Minibinder mutations against a DUF2383 domain-containing protein from Clostridium

Target sequence: MNSENIKNLNFLLESEYIAIDSFESLINHANDINIKTKLQNIQRTHKQHTLQISTKIQDLGGRPSGSIGIQGVVAETISNIKHLGTTDNISYLKEALQGEFMAIKTINELITNNSAFSNSTILNNIIKDHQNNIDSLNNIINTSK

Starting minibinder sequence: MKRELTPIEKLKKEVYLWIVRMLLRRFGRQRAEFRRRRRAGDPTAEAKIKKVDKLDKKVRKLGRAVEKNEV

Structure prediction before any mutation:
Amino acid sequence: MNSENIKNLNFLLESEYIAIDSFESLINHANDINIKTKLQNIQRTHKQHTLQISTKIQDLGGRPSGSIGIQGVVAETISNIKHLGTTDNISYLKEALQGEFMAIKTINELITNNSAFSNSTILNNIIKDHQNNIDSLNNIINTSK
Amino acid sequence: MKRELTPIEKLKKEVYLWIVRMLLRRFGRQRAEFRRRRRAGDPTAEAKIKKVDKLDKKVRKLGRAVEKNEV
């Protein structure tokens, strides 16, 4: 019940932290200021989601995760991978795009199959944000060909 | 024996496996870059390759645990 709801919200929260890290890498490797600004705007949206989801978890009496939190190994791995000189920005952009689709799929599953979330204004607004992020990423990918 | 995973549990497993595959692809790109630097004479490249290989092994172990529903 609330314990399962808290687990599901923490899963979403951790996914947002992974997105923030992925966009940090994209931002650091962006050479075009317009692309960099768009990537920064997307990352800001993911940061706002962490605050919104954390507040919802607290409202349910839970404790929001403060990091990626899937396993200590994954968190250690992500913190150690930083900035290793890759130039394949298109591949990273497509991975970020896939992450946005996976986020929408996950939130839709929560809303559809859990009465606790079926009328959530917060989760529906987060879906809209992910849809907007997809449009922005597709635009960046198309102009980077 | 084992109970069936709920739809959300199946989706969480799918997401975790996607993350594992994403990390392994990033390790592959990083390893290739460090191998190029080693061929060019960078003395730090070997240590970085070993670090990537260590992380690769940890992520592959996590992937196997996720496949077995042990996460």
């Amino acid at each position: 019940m609330n314990s399962e709801n808290i687990k599901n919200l923490n899963f979403l929260l951790e996914s947002e932290y992974i997105a923030i890290d992925s966009f940090e890498s994209l931002i650091n490797h962006a050479n075009d200021i317009n692309i960099k600004t768009k990537l920064q705007n997307i990352q800001r949206t993911h940061k706002q989601h962490t605050l919104q989801i954390s507040t919802k978890i607290q409202d349910l009496g839970g404790r929001p995760s403060g990091s990626i939190g899937i396993q200590g190994v994954v968190a250690e791995t992500i913190s150690n991978i930083k900035h290793l000189g890759t130039t394949d920005n298109i591949s990273y952009l497509k991975e970020a795009l896939q992450g946005e689709f996976m986020a929408i799929k996950t939130i839709n599953e929560l809303i559809t199959n859990n009465s606790a979330f079926s009328n959530s204004t917060i989760l529906n607004n987060i879906i809209k944000d992910h849809q907007n992020n997809i449009d922005s990423l597709n635009n960046i990918i198309n102009t980077s060909k | 024996m084992k109970r069936e995973l709920t739809p959300i549990e199946k989706l969480k497993k799918e997401v975790y496996l996607w993350i594992v595959r994403m990390l392994l692809r990033r390790f592959g790109r990083q390893r290739a870059e460090f191998r190029r630097r080693r061929r060019a004479g960078d003395p730090t490249a070997e240590a970085k390759i070993k670090k990537v290989d260590k992380l690769d092994k940890k992520v592959r172990k996590l992937g196997r645990a996720v496949e077995k529903n042990e996460v």

All structures and binding effects described here were model predictions, and experiments might show otherwise.

(1) Against the target, the D56E form was predicted to perform on a par with the running best, then the starting design. Neither Asp nor the longer Glu at this position in the binder's second helix made lasting contact with the target. Binder Leu55 lost its contact with target Thr77, at no evident cost. The mutation was not kept.

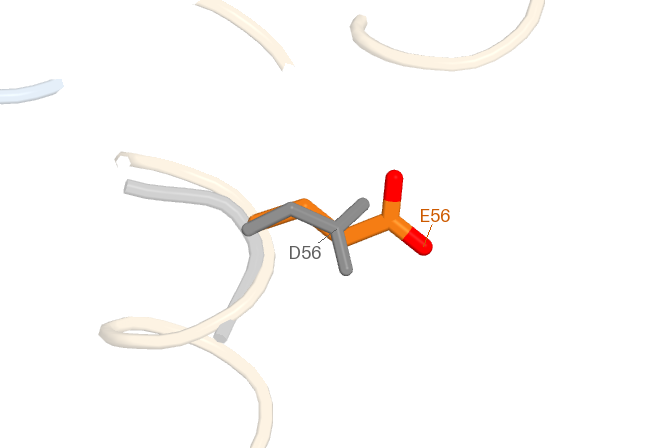
Close-up of D56E, with the old side chain gray and the new one orange; target residues, blue in other close-ups, are too distant to be drawn. Throughout, dashed lines are the polar contacts of just the one model drawn; only those that persist from model to model count as bonds in the text.

(2) The P7Y/M22H/V59M variant was predicted to bind far less strongly than the running best and was discarded. In the binder's first helix, Pro7 had grazed target Glu109 and Met22 had rested against target Glu95; in the second, Val59 had met target Thr77. The candidate could not be placed reliably on the target, so contacts offered no explanation.

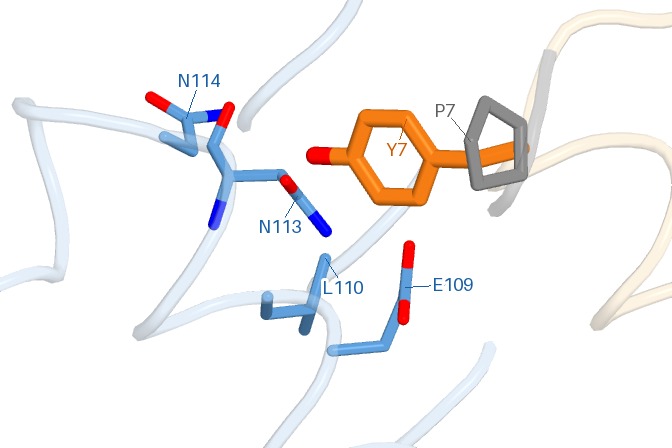
P7Y near target Glu109, Leu110, Asn113 and Asn114, with the variant laid onto the earlier design's pose.

(3) L11I/Q30L vs. the running best: the predicted binding advantage went to the variant, which became the running best. Both mutations lay in the first helix. Ile11 kept leucine's contacts with target Lys105, Thr106 and Glu109. Leu30 reached target Ile81 as well as Leu84, and plausibly suited this hydrophobic patch better than polar Gln. Binder Ile19 and Arg26 also gained contacts, and Lys51 formed a hydrogen bond to target Asn80. Neither mutation was tested alone.

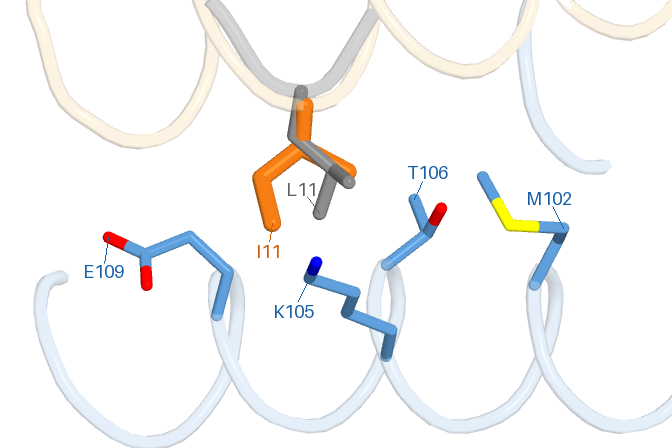
L11I beside target Met102, Lys105, Thr106 and Glu109.

(4) Judged against the running best, L23A/F27K/V71S conferred diminished predicted binding and was dropped. Binder Leu23 had lain against target Thr77, and Phe27 against Thr77 and Ile81; Ala and Lys only brushed this surface. At the binder's C-terminus, Ser71 lost valine's contact with target Gln71. Reduced nonpolar packing was a likely cause.

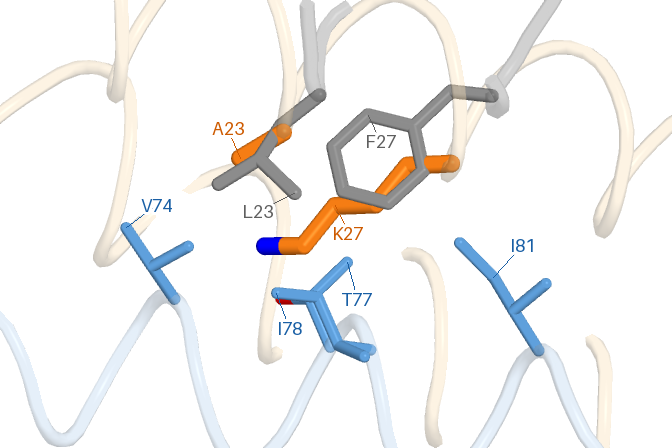
L23A and F27K facing target Val74, Thr77, Ile78 and Ile81.

(5) For the E14F/R26K variant, predicted affinity declined sharply, and it was rejected. In the binder's first helix, Glu14 had formed a salt bridge with target Lys105, and Arg26 with target Glu95. Phe could not pair with a charge, and Lys, though positive, lacked arginine's reach and flat guanidinium group. With no reliable model of the complex, neither mutation could be singled out.

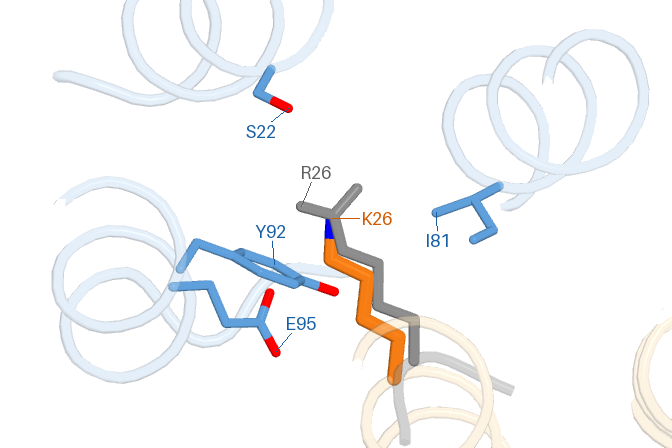
R26K near target Ser22, Ile81, Tyr92 and Glu95.

(6) Against the target, the R26Y form was predicted to perform far worse than the running best and was not retained. Like Arg, binder Tyr26 lay against target Ile81 and Tyr92, but the salt bridge to target Glu95 was gone. This single mutation suggested that packing alone was insufficient here.

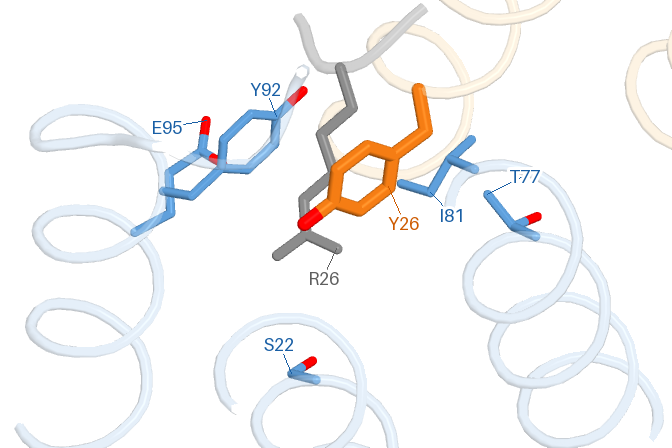
R26Y among target Ser22, Thr77, Ile81, Tyr92 and Glu95.

(7) The I8V/L30V/K58L variant seemed, by prediction, to bind about as strongly as the running best, which stayed in place. Binder Val8 kept target Leu110 but lost Glu109, while Val30 preserved the contacts with target Ile81 and Leu84. In the second helix, Leu58 traded lysine's salt bridge with target Glu76 for nonpolar contact with Val73. The changes may have been individually small or mutually offsetting.

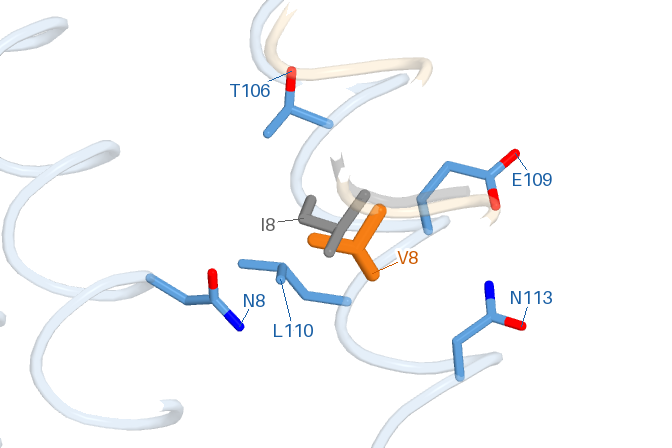
I8V near target Asn8, Thr106, Glu109, Leu110 and Asn113.

(8) W18F vs. the running best: predicted binding was a tie, and Trp was retained. In the first helix, Phe18 still covered target Gln98 and Gly99, but lacked tryptophan's hydrogen bond to Gln98 and its contact with Glu95. An aromatic ring apparently sufficed.

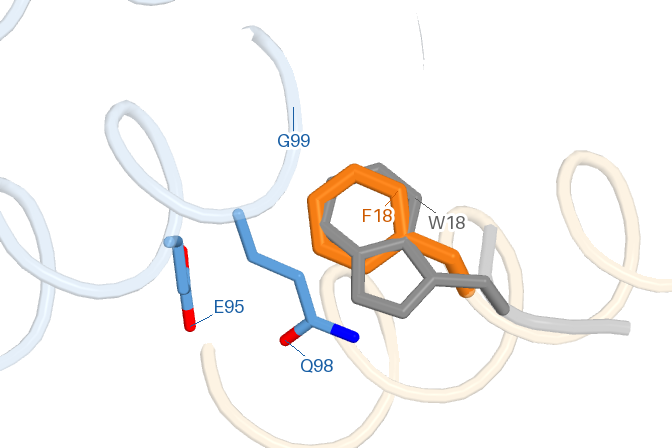
W18F beside target Glu95, Gln98 and Gly99.

(9) Judged against the running best, T6N/K12F/A65R conferred improved predicted binding, and all three mutations were carried forward. Binder Lys12 had hydrogen-bonded to target Asn8 and touched Phe11. Phe12 gave up that bond but nestled among target Asn8, Phe11, Thr106 and Leu110, a largely nonpolar site suited to a ring. Binder positions 6 and 65 made no persistent target contact before or after, so K12F was the likeliest contributor, although it was not isolated.

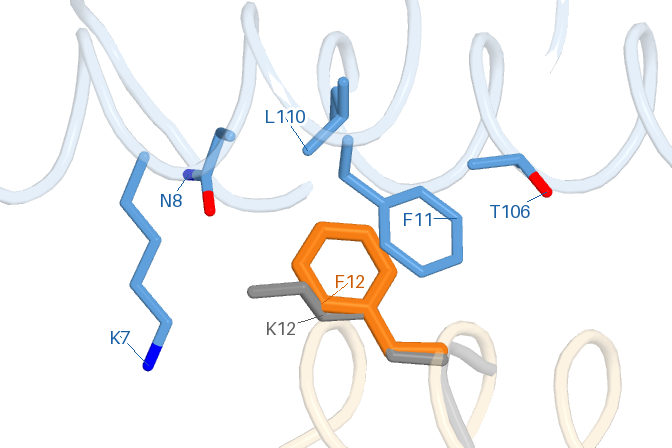
K12F among target Lys7, Asn8, Phe11, Thr106 and Leu110.

(10) For the F12L/R25T/L55D variant, predicted affinity fell steeply, and it was set aside. Of phenylalanine's target partners, binder Leu12 retained only Phe11. Thr25 lost arginine's faint contacts with target Glu95 and Gln98. Asp55 added a hydrogen bond to target Asn80, but put a charge where Leu had sat. Underfilling the site around binder position 12 could have explained part of the loss.

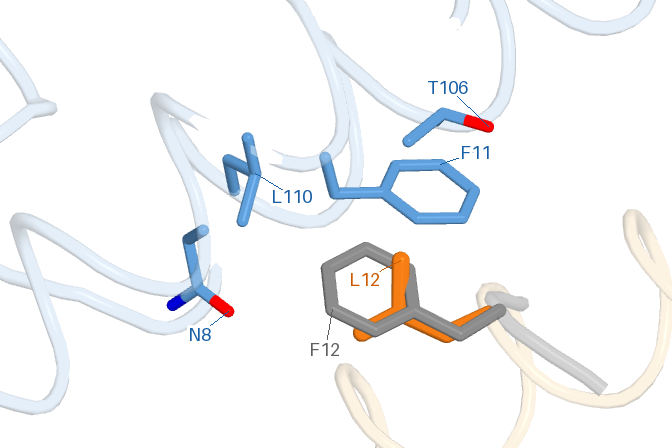
F12L near target Asn8, Phe11, Thr106 and Leu110.

(11) Against the target, the F27I form was predicted to outperform the running best, and replaced it. Binder Phe27 had pressed against target Thr77 and Ile81, whereas Ile only skimmed them, and binder Lys51 lost contact with target Asn80. The contacts did not explain the gain; a smaller hydrophobic residue may simply have fitted more comfortably.

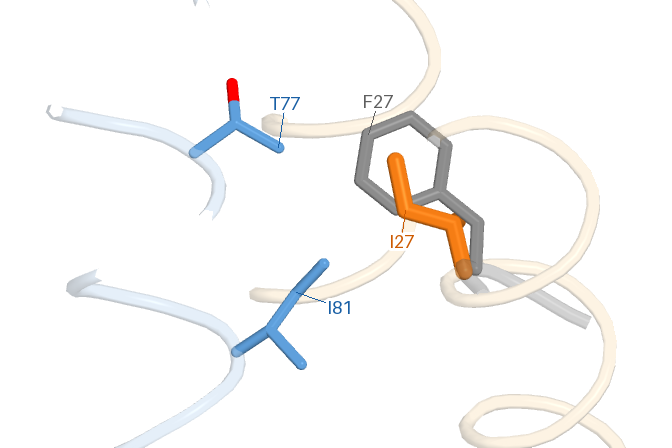
F27I opposite target Thr77 and Ile81.

(12) The Y16R/L55Q variant appeared in the model to bind about as strongly as the running best and was not adopted. Binder Arg16 kept target Phe11 but lost tyrosine's contact with Ile70 and hydrogen bond to target Glu14. Gln55 exchanged leucine's contact with target Asn80 for packing and a hydrogen bond at Thr77, possibly compensating.

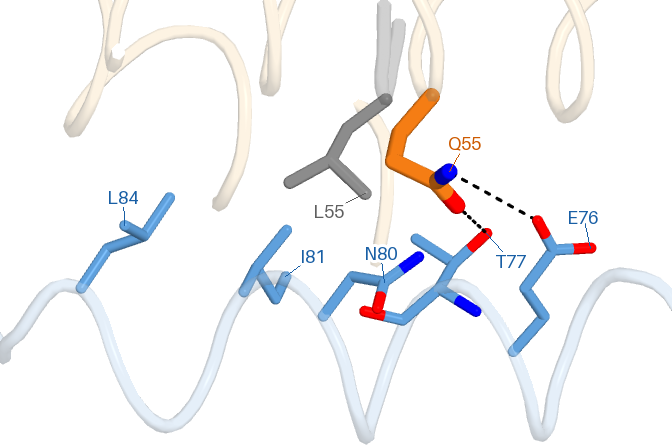
L55Q near target Glu76, Thr77, Asn80, Ile81 and Leu84.

(13) Y16G/R26W/L62A vs. the running best: the predicted binding advantage stayed with the running best. Binder Gly16 lost target Phe11 and Glu14, and Ala62, in the second helix, lost target Val73; both barely reached Ile70. Trp26 spread over target Thr77, Ile78, Ile81 and Tyr92, with a hydrogen bond to Glu95 replacing the salt bridge. The lost charge pair, lost packing or helix-weakening Gly could each have contributed.

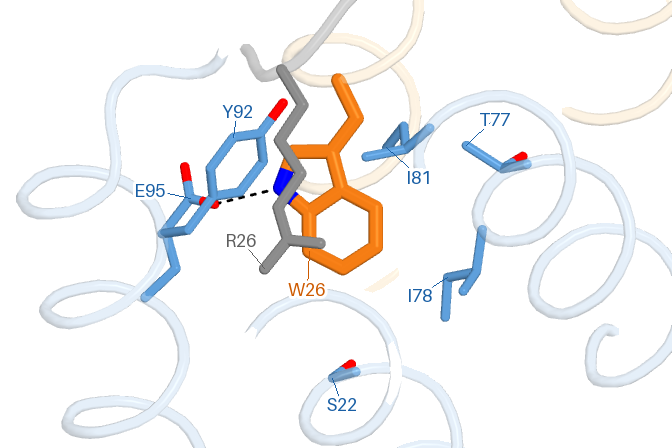
R26W among target Ser22, Thr77, Ile78, Ile81, Tyr92 and Glu95.

(14) Judged against the running best, W18Q/R29Y/L62D reduced predicted binding and was discarded. Binder Gln18 still met target Gln98 and Met102, but lost Glu95, Gly99 and the hydrogen bond to Gln98. Tyr29 exchanged a salt bridge with target Glu95 for contact with Tyr92. Asp62 lost target Ile70 and placed a charge beside nonpolar Val73. Any of these changes might have been costly.

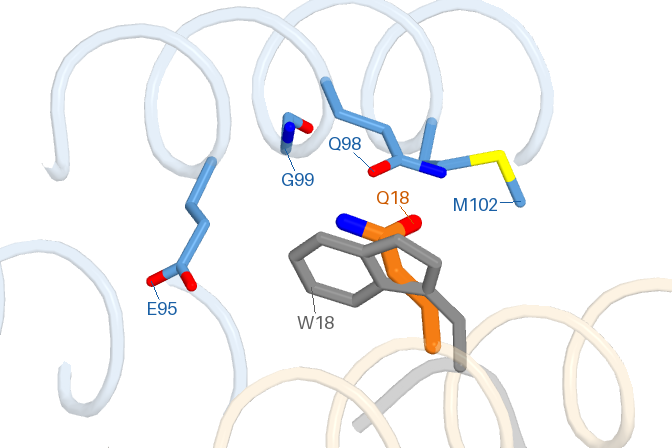
W18Q beside target Glu95, Gln98, Gly99 and Met102.

(15) For the E33Y variant, predicted affinity held steady, and Glu was retained. This first-helix position faced a target loop, where its contact shifted from Thr87 to Thr86. Binder Arg29 and Leu30 also gained contacts with that loop, without evident benefit.

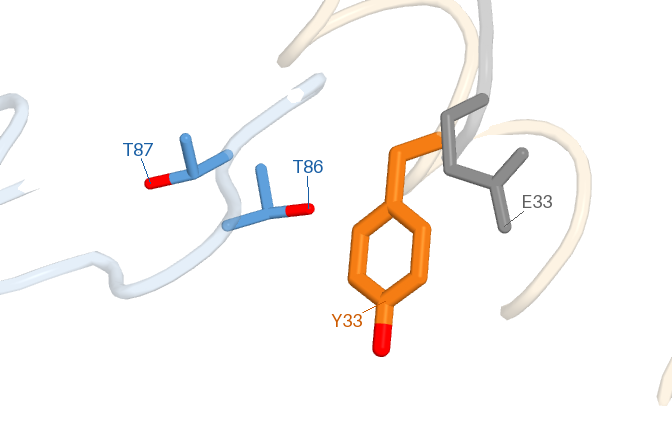
E33Y next to target Thr86 and Thr87.

(16) Against the target, the L23M/L55D form was predicted to perform worse than the running best and was dropped. Binder Met23 kept leucine's contacts with target Val74 and Thr77, but Asp55 scarcely reached target Asn80. Binder Phe34 and Lys48 also lost target Leu84. Since both Asp55 candidates fared poorly whereas neutral Gln was tolerated, the negative charge was a plausible, unproven cause.

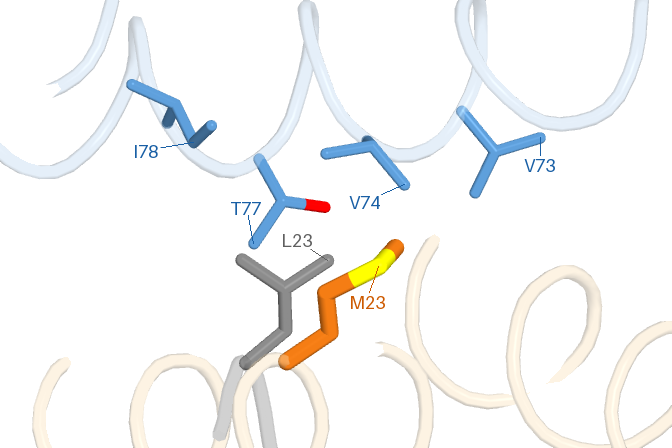
L23M facing target Val73, Val74, Thr77 and Ile78.

(17) The E14A/I27N variant seemed, by prediction, to bind less strongly than the running best and was not kept. Binder Ala14 lost the salt bridge with target Lys105 and most of the contact with Met102. Asn27 only grazed target Thr77 and no longer reached Ile81. Both the missing charge and the added polarity may have mattered.

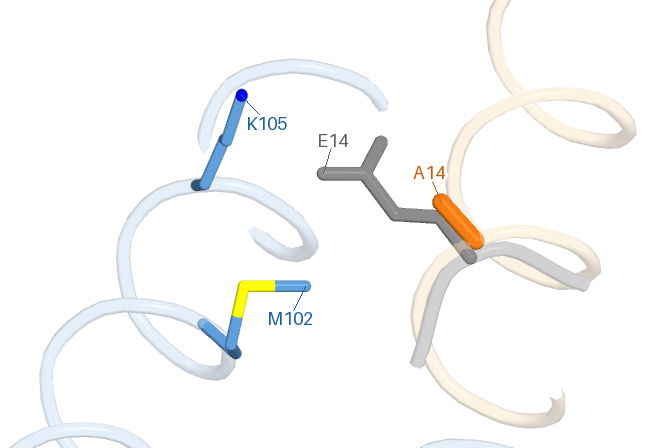
E14A near target Met102 and Lys105.

The best design overall came from candidate 11 and carried T6N, L11I, K12F, F27I, Q30L and A65R. It was predicted to bind far better than the starting design, with a confidently modelled interface.

Final sequence: MKRELNPIEKIFKEVYLWIVRMLLRRIGRLRAEFRRRRRAGDPTAEAKIKKVDKLDKKVRKLGRRVEKNEV

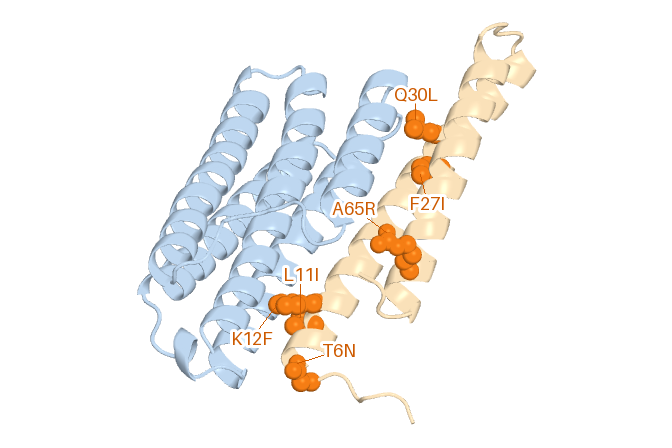
The final complex, with the target pale blue, the binder pale orange and side chains that differ from the start as orange spheres.

The predictions favored nonpolar packing along the binder's first helix, supported by charge pairs. The clearest single-mutation evidence favored Arg26, paired with target Glu95, and Ile over Phe at position 27, near target Thr77 and Ile81. An aromatic residue at binder position 18, either Trp or Phe, suited target Gln98 and Gly99.

Evidence from combined mutations favored binder Phe12 against target Phe11 and Leu110, Glu14 opposite target Lys105, and Leu or Val at position 30 against target Ile81 and Leu84. It also supported keeping binder Leu23 and Leu62 on the target surface formed by Ile70, Val73, Val74 and Thr77. Binder Ile11 met target Thr106, while Arg25 and Arg29 added positive charge around target Glu95.

The predictions disfavored replacing binder Arg26 and, less certainly, removing the charge at 14, shrinking 12, 23 or 62, placing polar residues at 27, or introducing Asp at 55 or 62. The mutations tried at binder positions 33 and 56 made little predicted difference.